The target was an N-acetyltransferase from Bacillota.

Target sequence: MVLVTNTVISADPVSLEKELIEIYQRAYVSMPAYAYTERSEIEHYLKWLRRRAGEGFLLARVESQAVGFIAVDDHWKTWYGENVGAVHELVVDPRYQGRGIGRQLLRKGIQFLQDRGVRRIELWVGERNDKAHKFYRSEGFVDAGKWGKWVRMLKELW

Starting minibinder sequence: MIEEILKELRKIYESKPPNIFLNRIRELLEEYEDDEEVYSILEEIASSGDDPEAIKELFKKYLGI

Predicted complex (target, then binder):
């Protein structure tokens, strides 16, 4: 059974931080061009994600083990100056892929954004990450431009 | 120091999408609004935000690569 909950960092942040770093590393092992690869960089990035997302940082667990997370941000300003919701990161431990965990995380993240009044969601996916691109299209995101090695995708909520 | 700032920005530019890169520039512009040299360089980078090749050239210009 997969349990997705809001994550508030509490009494054992070092233990959870280690799990999240390892999930991130495993998720990007085949696509290092789209990720931080050094542990200290990943630590700083995860802190930034938690700070931006707040209650929009959702953790997926199987039994008591963390297996994935999403960071959604309900007060993001796009490159073009528009205020939107953002999916900053969505990762699932590859050992647990194929169980709908990513879809559950995304739908919970979108629900969080909708409840906060967000009308449009932005995300960016690596141009060679066909699996993620196809996944986001199946969830109603559409291509909205490119920048370097990144594809912008948008989802309207109204 | 501007060199440390630019090295951080370059790392973000190389690893993460432009929305994260721009957010960091916006934070730094606020932090350094009273430092004319730093602010001017950051504004130049921000003005090139739609052009990855222009940003690469700015890193070459200011980091000496």
């Amino acid at each position: 059974m997969v349990l997705v909950t809001n994550t508030v960092i509490s009494a054992d942040p070092v233990s959870l931080e280690k799990e999240l770093i390892e999930i991130y590393q495993r998720a990007y092992v085949s696509m290092p061009a789209y990720a931080y690869t050094e542990r200290s960089e990943i630590e700083h990035y995860l802190k930034w994600l938690r700070r931006r997302a707040g209650e929009g940082f959702l953790l997926a667990r199987v039994e008591s083990q963390a297996v994935g997370f999403i960071a959604v941000d309900d007060h993001w300003k796009t490159w073009y100056g528009e205020n939107v919701g953002a999916v900053h990161e969505l990762v699932v431990d590859p050992r647990y892929q194929g169980r709908g965990i990513g879809r559950q995380l995304l739908r919970k993240g979108i629900q969080f954004l909708q409840d906060r009044g967000v009308r449009r969601i932005e995300l960016w996916v690596g141009e060679r990450n066909d699996k993620a691109h196809k996944f986001y299209r199946s969830e109603g995101f559409v291509d909205a431009g490119k920048w370097g090695k990144w594809v912008r995708m948008l989802k309207e909520l109204w | 120091m501007i060199e440390e700032i630019l090295k951080e920005l370059r790392k973000i530019y190389e690893s993460k999408p432009p929305n994260i890169f721009l957010n960091r520039i916006r934070e730094l512009l606020e932090e350094y609004e009273d430092d004319e040299e730093v602010y001017s360089i950051l504004e130049e980078i921000a003005s090139s935000g739609d052009d990855p090749e222009a940003i690469k050239e700015l890193f070459k210009k200011y980091l000496g690569i």

All structures and outcomes described here were computed, and none was confirmed by experiment.

## Variant 1: positions 17 and 20

The binder replacements Pro17→Phe and Ile20→Tyr were together predicted to diminish binding. In the loop after helix 1, Phe17 kept the proline's contacts with target Trp124 and Trp150 and added Tyr45, Trp48 and His88. In helix 2, Tyr20 reached beyond target Trp48 to Tyr36 and Tyr45. However, hydrogen bonds from binder Glu14 to target Lys149 and from binder Lys16 to target Tyr24 disappeared, suggesting that the rings displaced their neighbours.

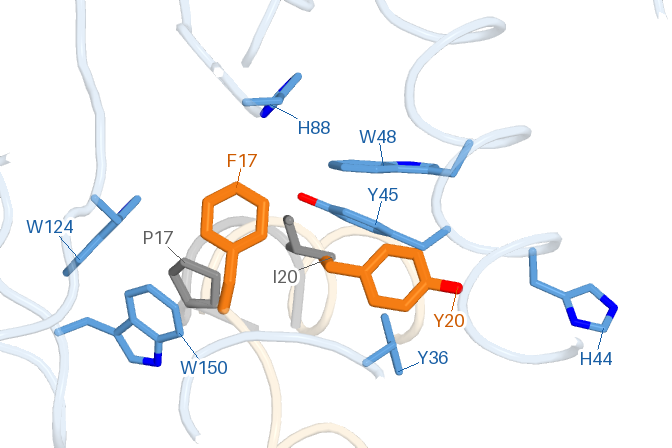
Pro17→Phe and Ile20→Tyr near target Tyr45, Trp48, Trp124 and Trp150, with old side chains gray, new ones orange and target residues blue. Only one of the repeated predictions is pictured each time, with dashes for its possible hydrogen bonds; some don't hold up in repeat predictions, and the text doesn't count them.

## Variant 2: positions 18 and 23

Pro18→Phe with Asn23→Val came out far behind the starting design in the prediction. In helix 2, Pro18 had nestled among target Trp79, Trp124, Trp147 and Trp150, while Asn23 had rested against target Trp76. The variant could not be placed reliably, so its contacts offered no explanation.

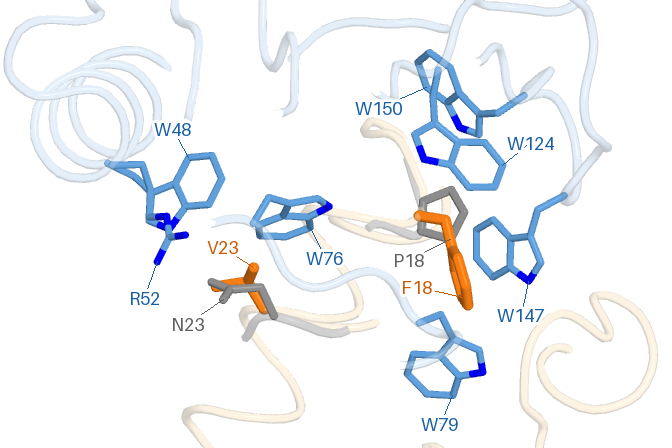
Pro18→Phe and Asn23→Val, shown with target Trp76, Trp79, Trp124, Trp147 and Trp150.

## Variant 3: positions 21 and 23

Phe21→Leu and Asn23→Gly, both in helix 2, outperformed the starting design in silico, and this variant became the incumbent. Leu21 retained contact with target Trp79 and added Trp147, whereas Gly23 only grazed target Trp48 and Trp76. Binder Lys16 and Pro18 gained backbone hydrogen bonds to target Trp150 and Trp79, respectively. Smaller side chains may have let the helix settle more closely, although neither replacement was tested alone.

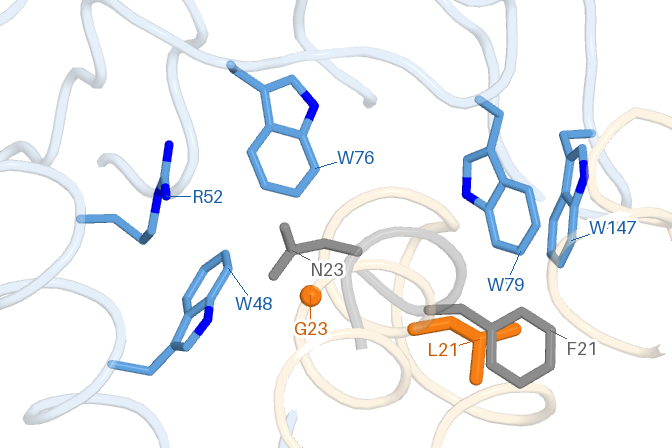
Phe21→Leu and Asn23→Gly beside target Trp48, Trp76, Trp79 and Trp147.

## Variant 4: positions 13 and 18

The variant carrying Tyr13→Ile and Pro18→Trp was expected to be a much weaker binder than the incumbent. Ile13, in helix 1, still met target Trp147. Trp18 stayed against target Trp79, Trp124 and Trp147 but lost Trp150 and the backbone hydrogen bond to Trp79. Binder Lys16 also lost its bond to target Trp150. The bulky indole plausibly fitted poorly where the compact proline had sat.

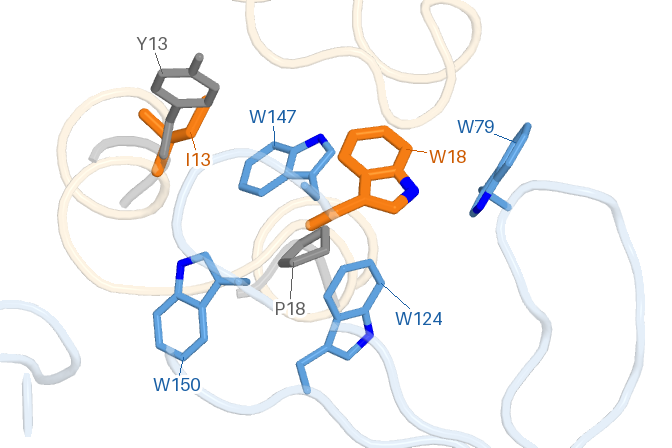
Tyr13→Ile and Pro18→Trp among target Trp79, Trp124, Trp147 and Trp150.

## Variant 5: positions 18 and 20

Combining Pro18→Val with Ile20→Leu was predicted to be strongly deleterious. Leu20 touched target Tyr36, Tyr45 and Trp48, just as isoleucine had. Val18 preserved the backbone bond to target Trp79 but no longer reached Trp150, and binder Pro17 lost target Trp124. These changes were modest for so large an effect; proline's ring shape or its restraint of the backbone may have mattered, though Leu20 could have contributed.

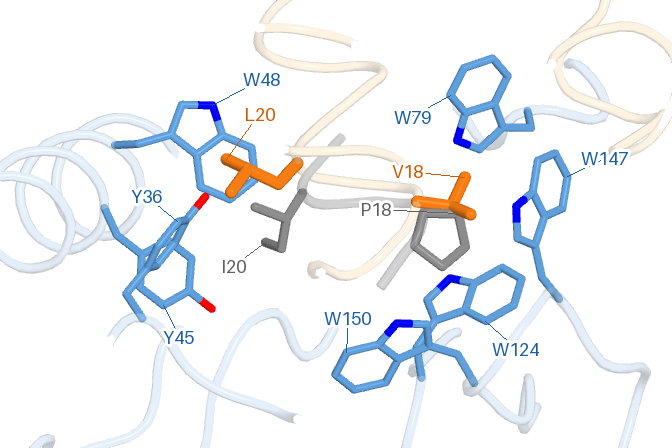
Pro18→Val and Ile20→Leu with target Tyr45, Trp48, Trp79, Trp124 and Trp150.

## Variant 6: positions 11 and 14

Lys11→Trp and Glu14→Gln, in helix 1, were jointly predicted to be neutral and were not retained. Position 11 exchanged a salt bridge with target Glu41 for packing against Tyr36, possibly an even trade. Gln14 kept the hydrogen bond to target Lys149, as expected of an interaction made through the binder's backbone.

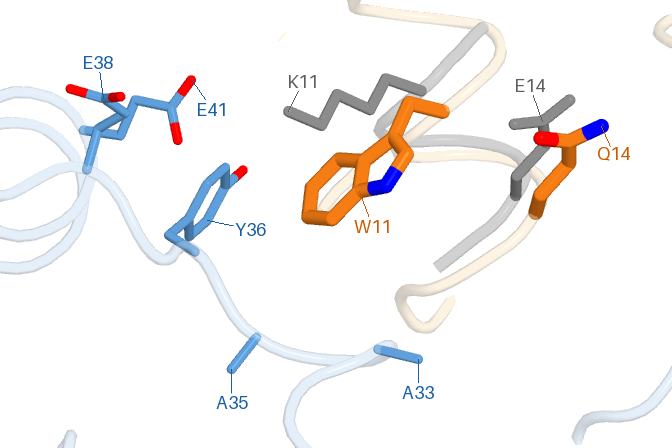
Lys11→Trp and Glu14→Gln near target Ala35, Tyr36 and Glu41.

## Variant 7: position 15

On its own, Ser15→Arg was predicted to boost binding, and it was carried forward. At the end of helix 1, serine had only brushed the target. Arginine lay against target Ala35 and formed hydrogen bonds to the backbone of Pro32 and Ala35. Its length and its guanidinium donors probably suited the carbonyl groups of this target loop, which serine was too short to engage.

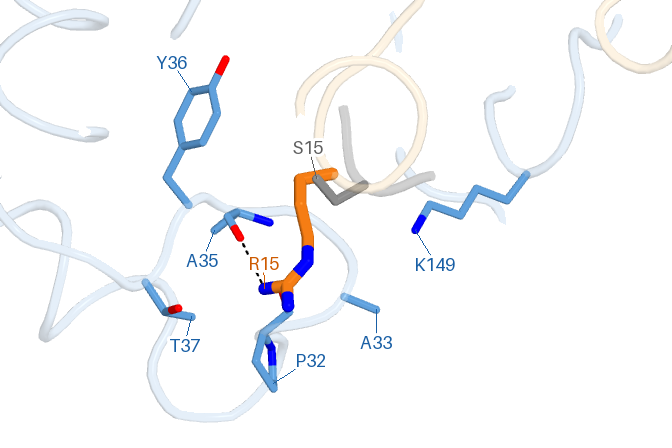
Ser15→Arg alongside target Pro32, Ala33, Ala35 and Tyr36.

## Variant 8: positions 22 and 46

With Leu22→Ser and Ala46→Leu, the design greatly underperformed the new incumbent in silico. Leu22, in helix 2, had spanned target Trp76 and Trp79, but serine reached only Trp79. Leu46, in helix 3, kept a backbone bond to target Trp79 and added packing there. Binder Arg15 lost its bond to target Ala35, and binder Arg26 approached the like-charged target Lys77. Reduced hydrophobic cover or a shift caused by the larger Leu46 could have been responsible.

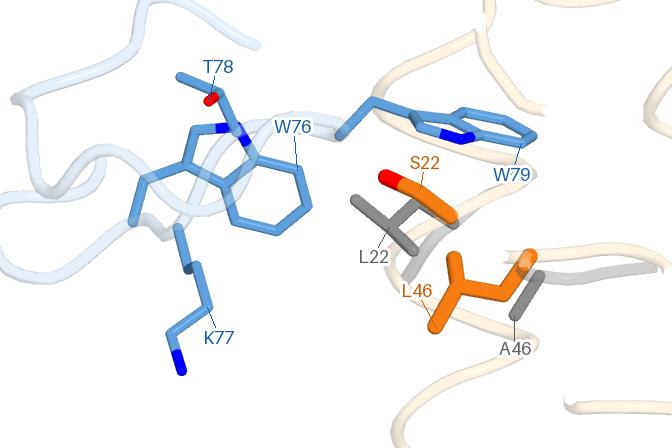
Leu22→Ser and Ala46→Leu by target Trp76, Lys77, Thr78 and Trp79.

## Variant 9: position 55

Ile55→Ala came out behind in the prediction. From helix 4, isoleucine had touched target Trp79 and Trp147, whereas alanine made no consistent contact. Binder Gly49 and Pro52 also lost their hold on target Trp147, although binder Phe59 now reached it. The larger aliphatic side chain therefore seemed to support the surrounding patch as well as cover the tryptophans.

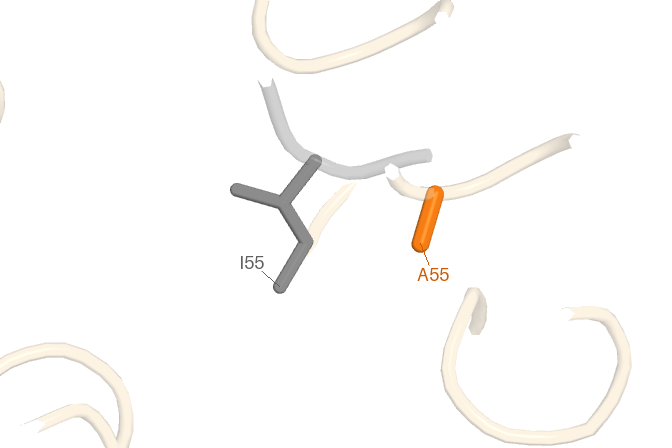
Ile55→Ala, with the old binder laid onto the new pose and no target residue near enough to be drawn.

## Variant 10: position 17

The single replacement Pro17→Leu was predicted to diminish binding sharply. Leucine touched the same target residues, Trp124 and Trp150, but nearby hydrogen bonds were rearranged. Binder Arg15 lost its bond to target Ala35 and binder Lys16 its bond to target Tyr24, while others formed. Proline's rigidity probably held the loop in a shape that positioned these neighbours, which would also fit the Phe17 variant.

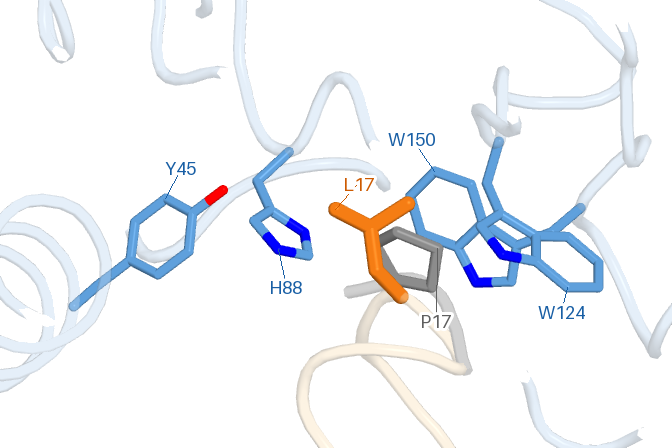
Pro17→Leu amid target Tyr45, His88, Trp124 and Trp150.

## Variant 11: positions 13 and 26

A weaker binder was expected from Tyr13→His together with Arg26→Met. His13 maintained contact with target Trp147. Arg26, in helix 2, had lain along target Lys77 and donated a hydrogen bond to its backbone, whereas methionine, which has no side-chain donor, found no stable partner. That loss was the more visible explanation, but a cost from the smaller ring at position 13 could not be excluded.

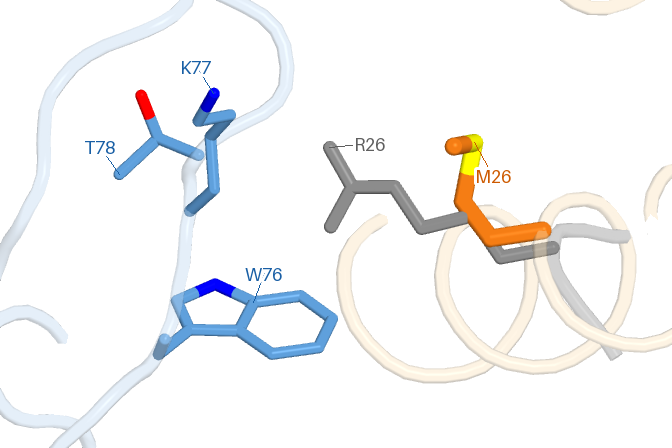
Arg26→Met next to target Trp76, Lys77 and Thr78.

## Variant 12: positions 12 and 22

Ile12→Thr and Leu22→Ile came out ahead in the prediction, and both entered the incumbent. In helix 1, Thr12 replaced nonpolar contact with target Tyr36 by a hydrogen bond, and binder Lys11 gained packing against the same tyrosine. Ile22 still spanned target Trp76 and Trp79, while binder Arg26 added a bond to the backbone of target Thr78. The pair may have helped by adding polar contacts while preserving hydrophobic cover of the tryptophans.

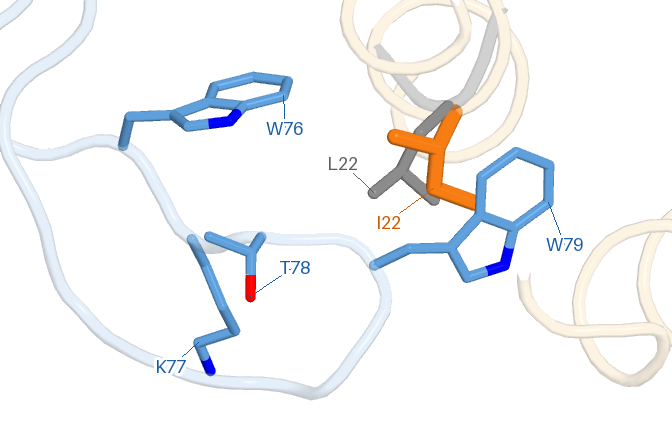
Leu22→Ile with target Trp76, Lys77, Thr78 and Trp79.

## Variant 13: positions 16 and 20

Lys16→Glu with Ile20→Lys was predicted to be highly deleterious. From the loop, Lys16 had formed a salt bridge with target Glu89 and hydrogen bonds to target Tyr24 and the Tyr34 backbone. Glutamate lost all of these, presumably because the site favored a cation. Lys20 kept contact with target Tyr45 and Trp48 and gained bonds to Tyr45 and the His88 backbone, but placing its charge among aromatic rings may have carried a further cost.

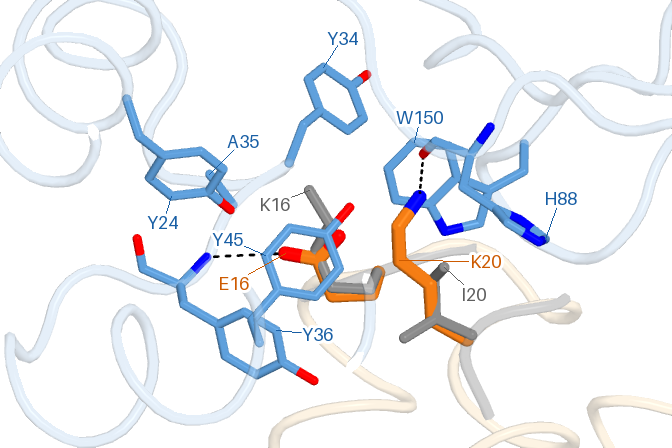
Lys16→Glu and Ile20→Lys near target Tyr24, Tyr34, Tyr36, Tyr45 and His88.

## Variant 14: positions 19 and 49

Asn19→Ile and Gly49→Phe together performed about as well as the incumbent in silico and were not adopted. In helix 2, Ile19 stayed against target Trp76 and Trp124 but traded a hydrogen bond to His88 for packing. In the loop after helix 3, Gly49 had scarcely met the target, whereas Phe49 lay against target Trp79 and Trp147 and made a backbone bond to the latter. Binder Leu21 and Ala46 lost interactions with target Trp79, so gains and losses may have cancelled.

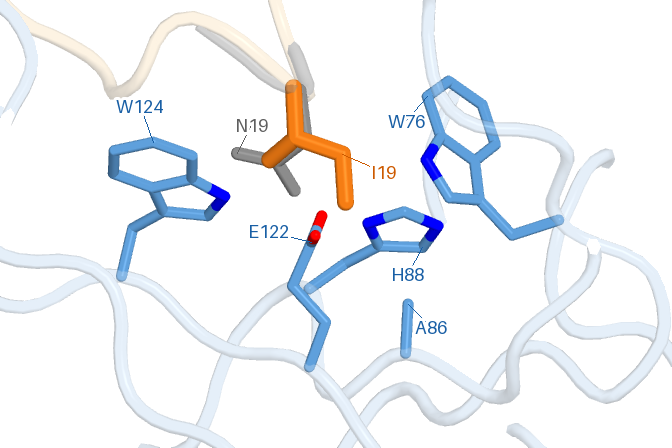
Asn19→Ile among target Trp76, His88, Glu122 and Trp124.

## Variant 15: position 19

Introduced alone, Asn19→Ile underperformed the incumbent in silico. Isoleucine touched target Trp76, His88, Glu122 and Trp124 but again lacked the hydrogen bond to His88. This partly polar site apparently suited an amide better than a hydrocarbon. The comparison also suggested that Phe49 had offset this cost in the preceding variant, although it was not tested alone.

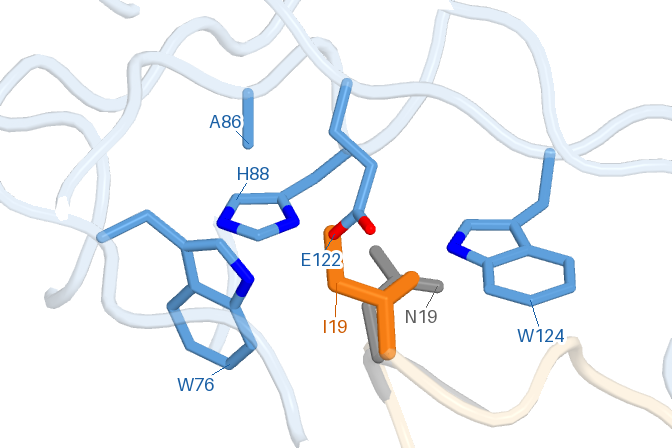
Asn19→Ile beside target Trp76, Ala86, His88, Glu122 and Trp124.

## Variant 16: positions 16 and 23

Lys16→Leu and Gly23→Tyr were together expected to give a weaker binder. Leu16 preserved packing with target Tyr36 and Tyr45 and the backbone bond to Trp150, but forfeited lysine's polar interactions with target Tyr24, Tyr34 and Glu89. Tyr23 engaged target Trp48, Arg52 and Trp76, where glycine had made little contact. As with Glu16, loss of the ammonium group was a likely cause, though bulk at position 23 may also have mattered.

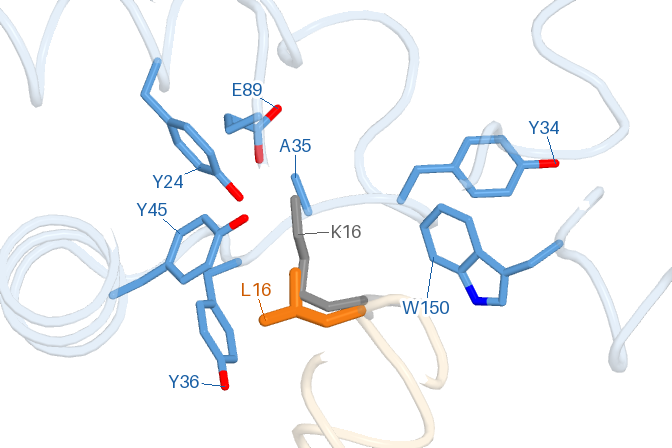
Lys16→Leu with target Tyr24, Tyr34, Tyr36, Tyr45 and Glu89.

## The resulting design

The best design was variant 12, which carried Ile12→Thr, Ser15→Arg, Phe21→Leu, Leu22→Ile and Asn23→Gly. It came out far ahead of the starting design in the prediction, and its interface was modelled with confidence.

Final sequence: MIEEILKELRKTYERKPPNILIGRIRELLEEYEDDEEVYSILEEIASSGDDPEAIKELFKKYLGI

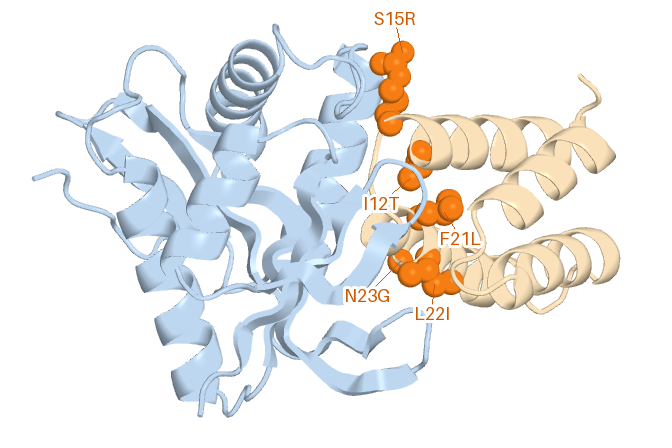
The whole final complex, with the target pale blue, the binder pale orange and side chains that differ from the start as orange spheres.

The predictions favored an interface centred on binder positions 15 to 19. Arg15 bonded to the backbone of a target loop, and Lys16 supplied a positive charge to target Glu89 and hydrogen bonds nearby. Compact, rigid prolines at 17 and 18 sat against the target's tryptophans, and Asn19 offered a polar partner to target His88.

Around this core, the favored designs placed aliphatic side chains at binder positions 20, 21, 22 and 55 against the target's aromatic rings. They also had glycine at 23, a hydroxyl at 12 for target Tyr36, and arginine at 26 for the backbone of target Lys77 and Thr78. Single replacements supported the preferences at 15, 17, 19 and 55, while the others were inferred from pairs.

The predictions argued against replacing either proline, removing or reversing the charge at 16, making 19 or 26 nonpolar, and shortening 22 or 55. Extra aromatic bulk brought no net predicted gain in variants that also lost hydrogen bonds or a salt bridge.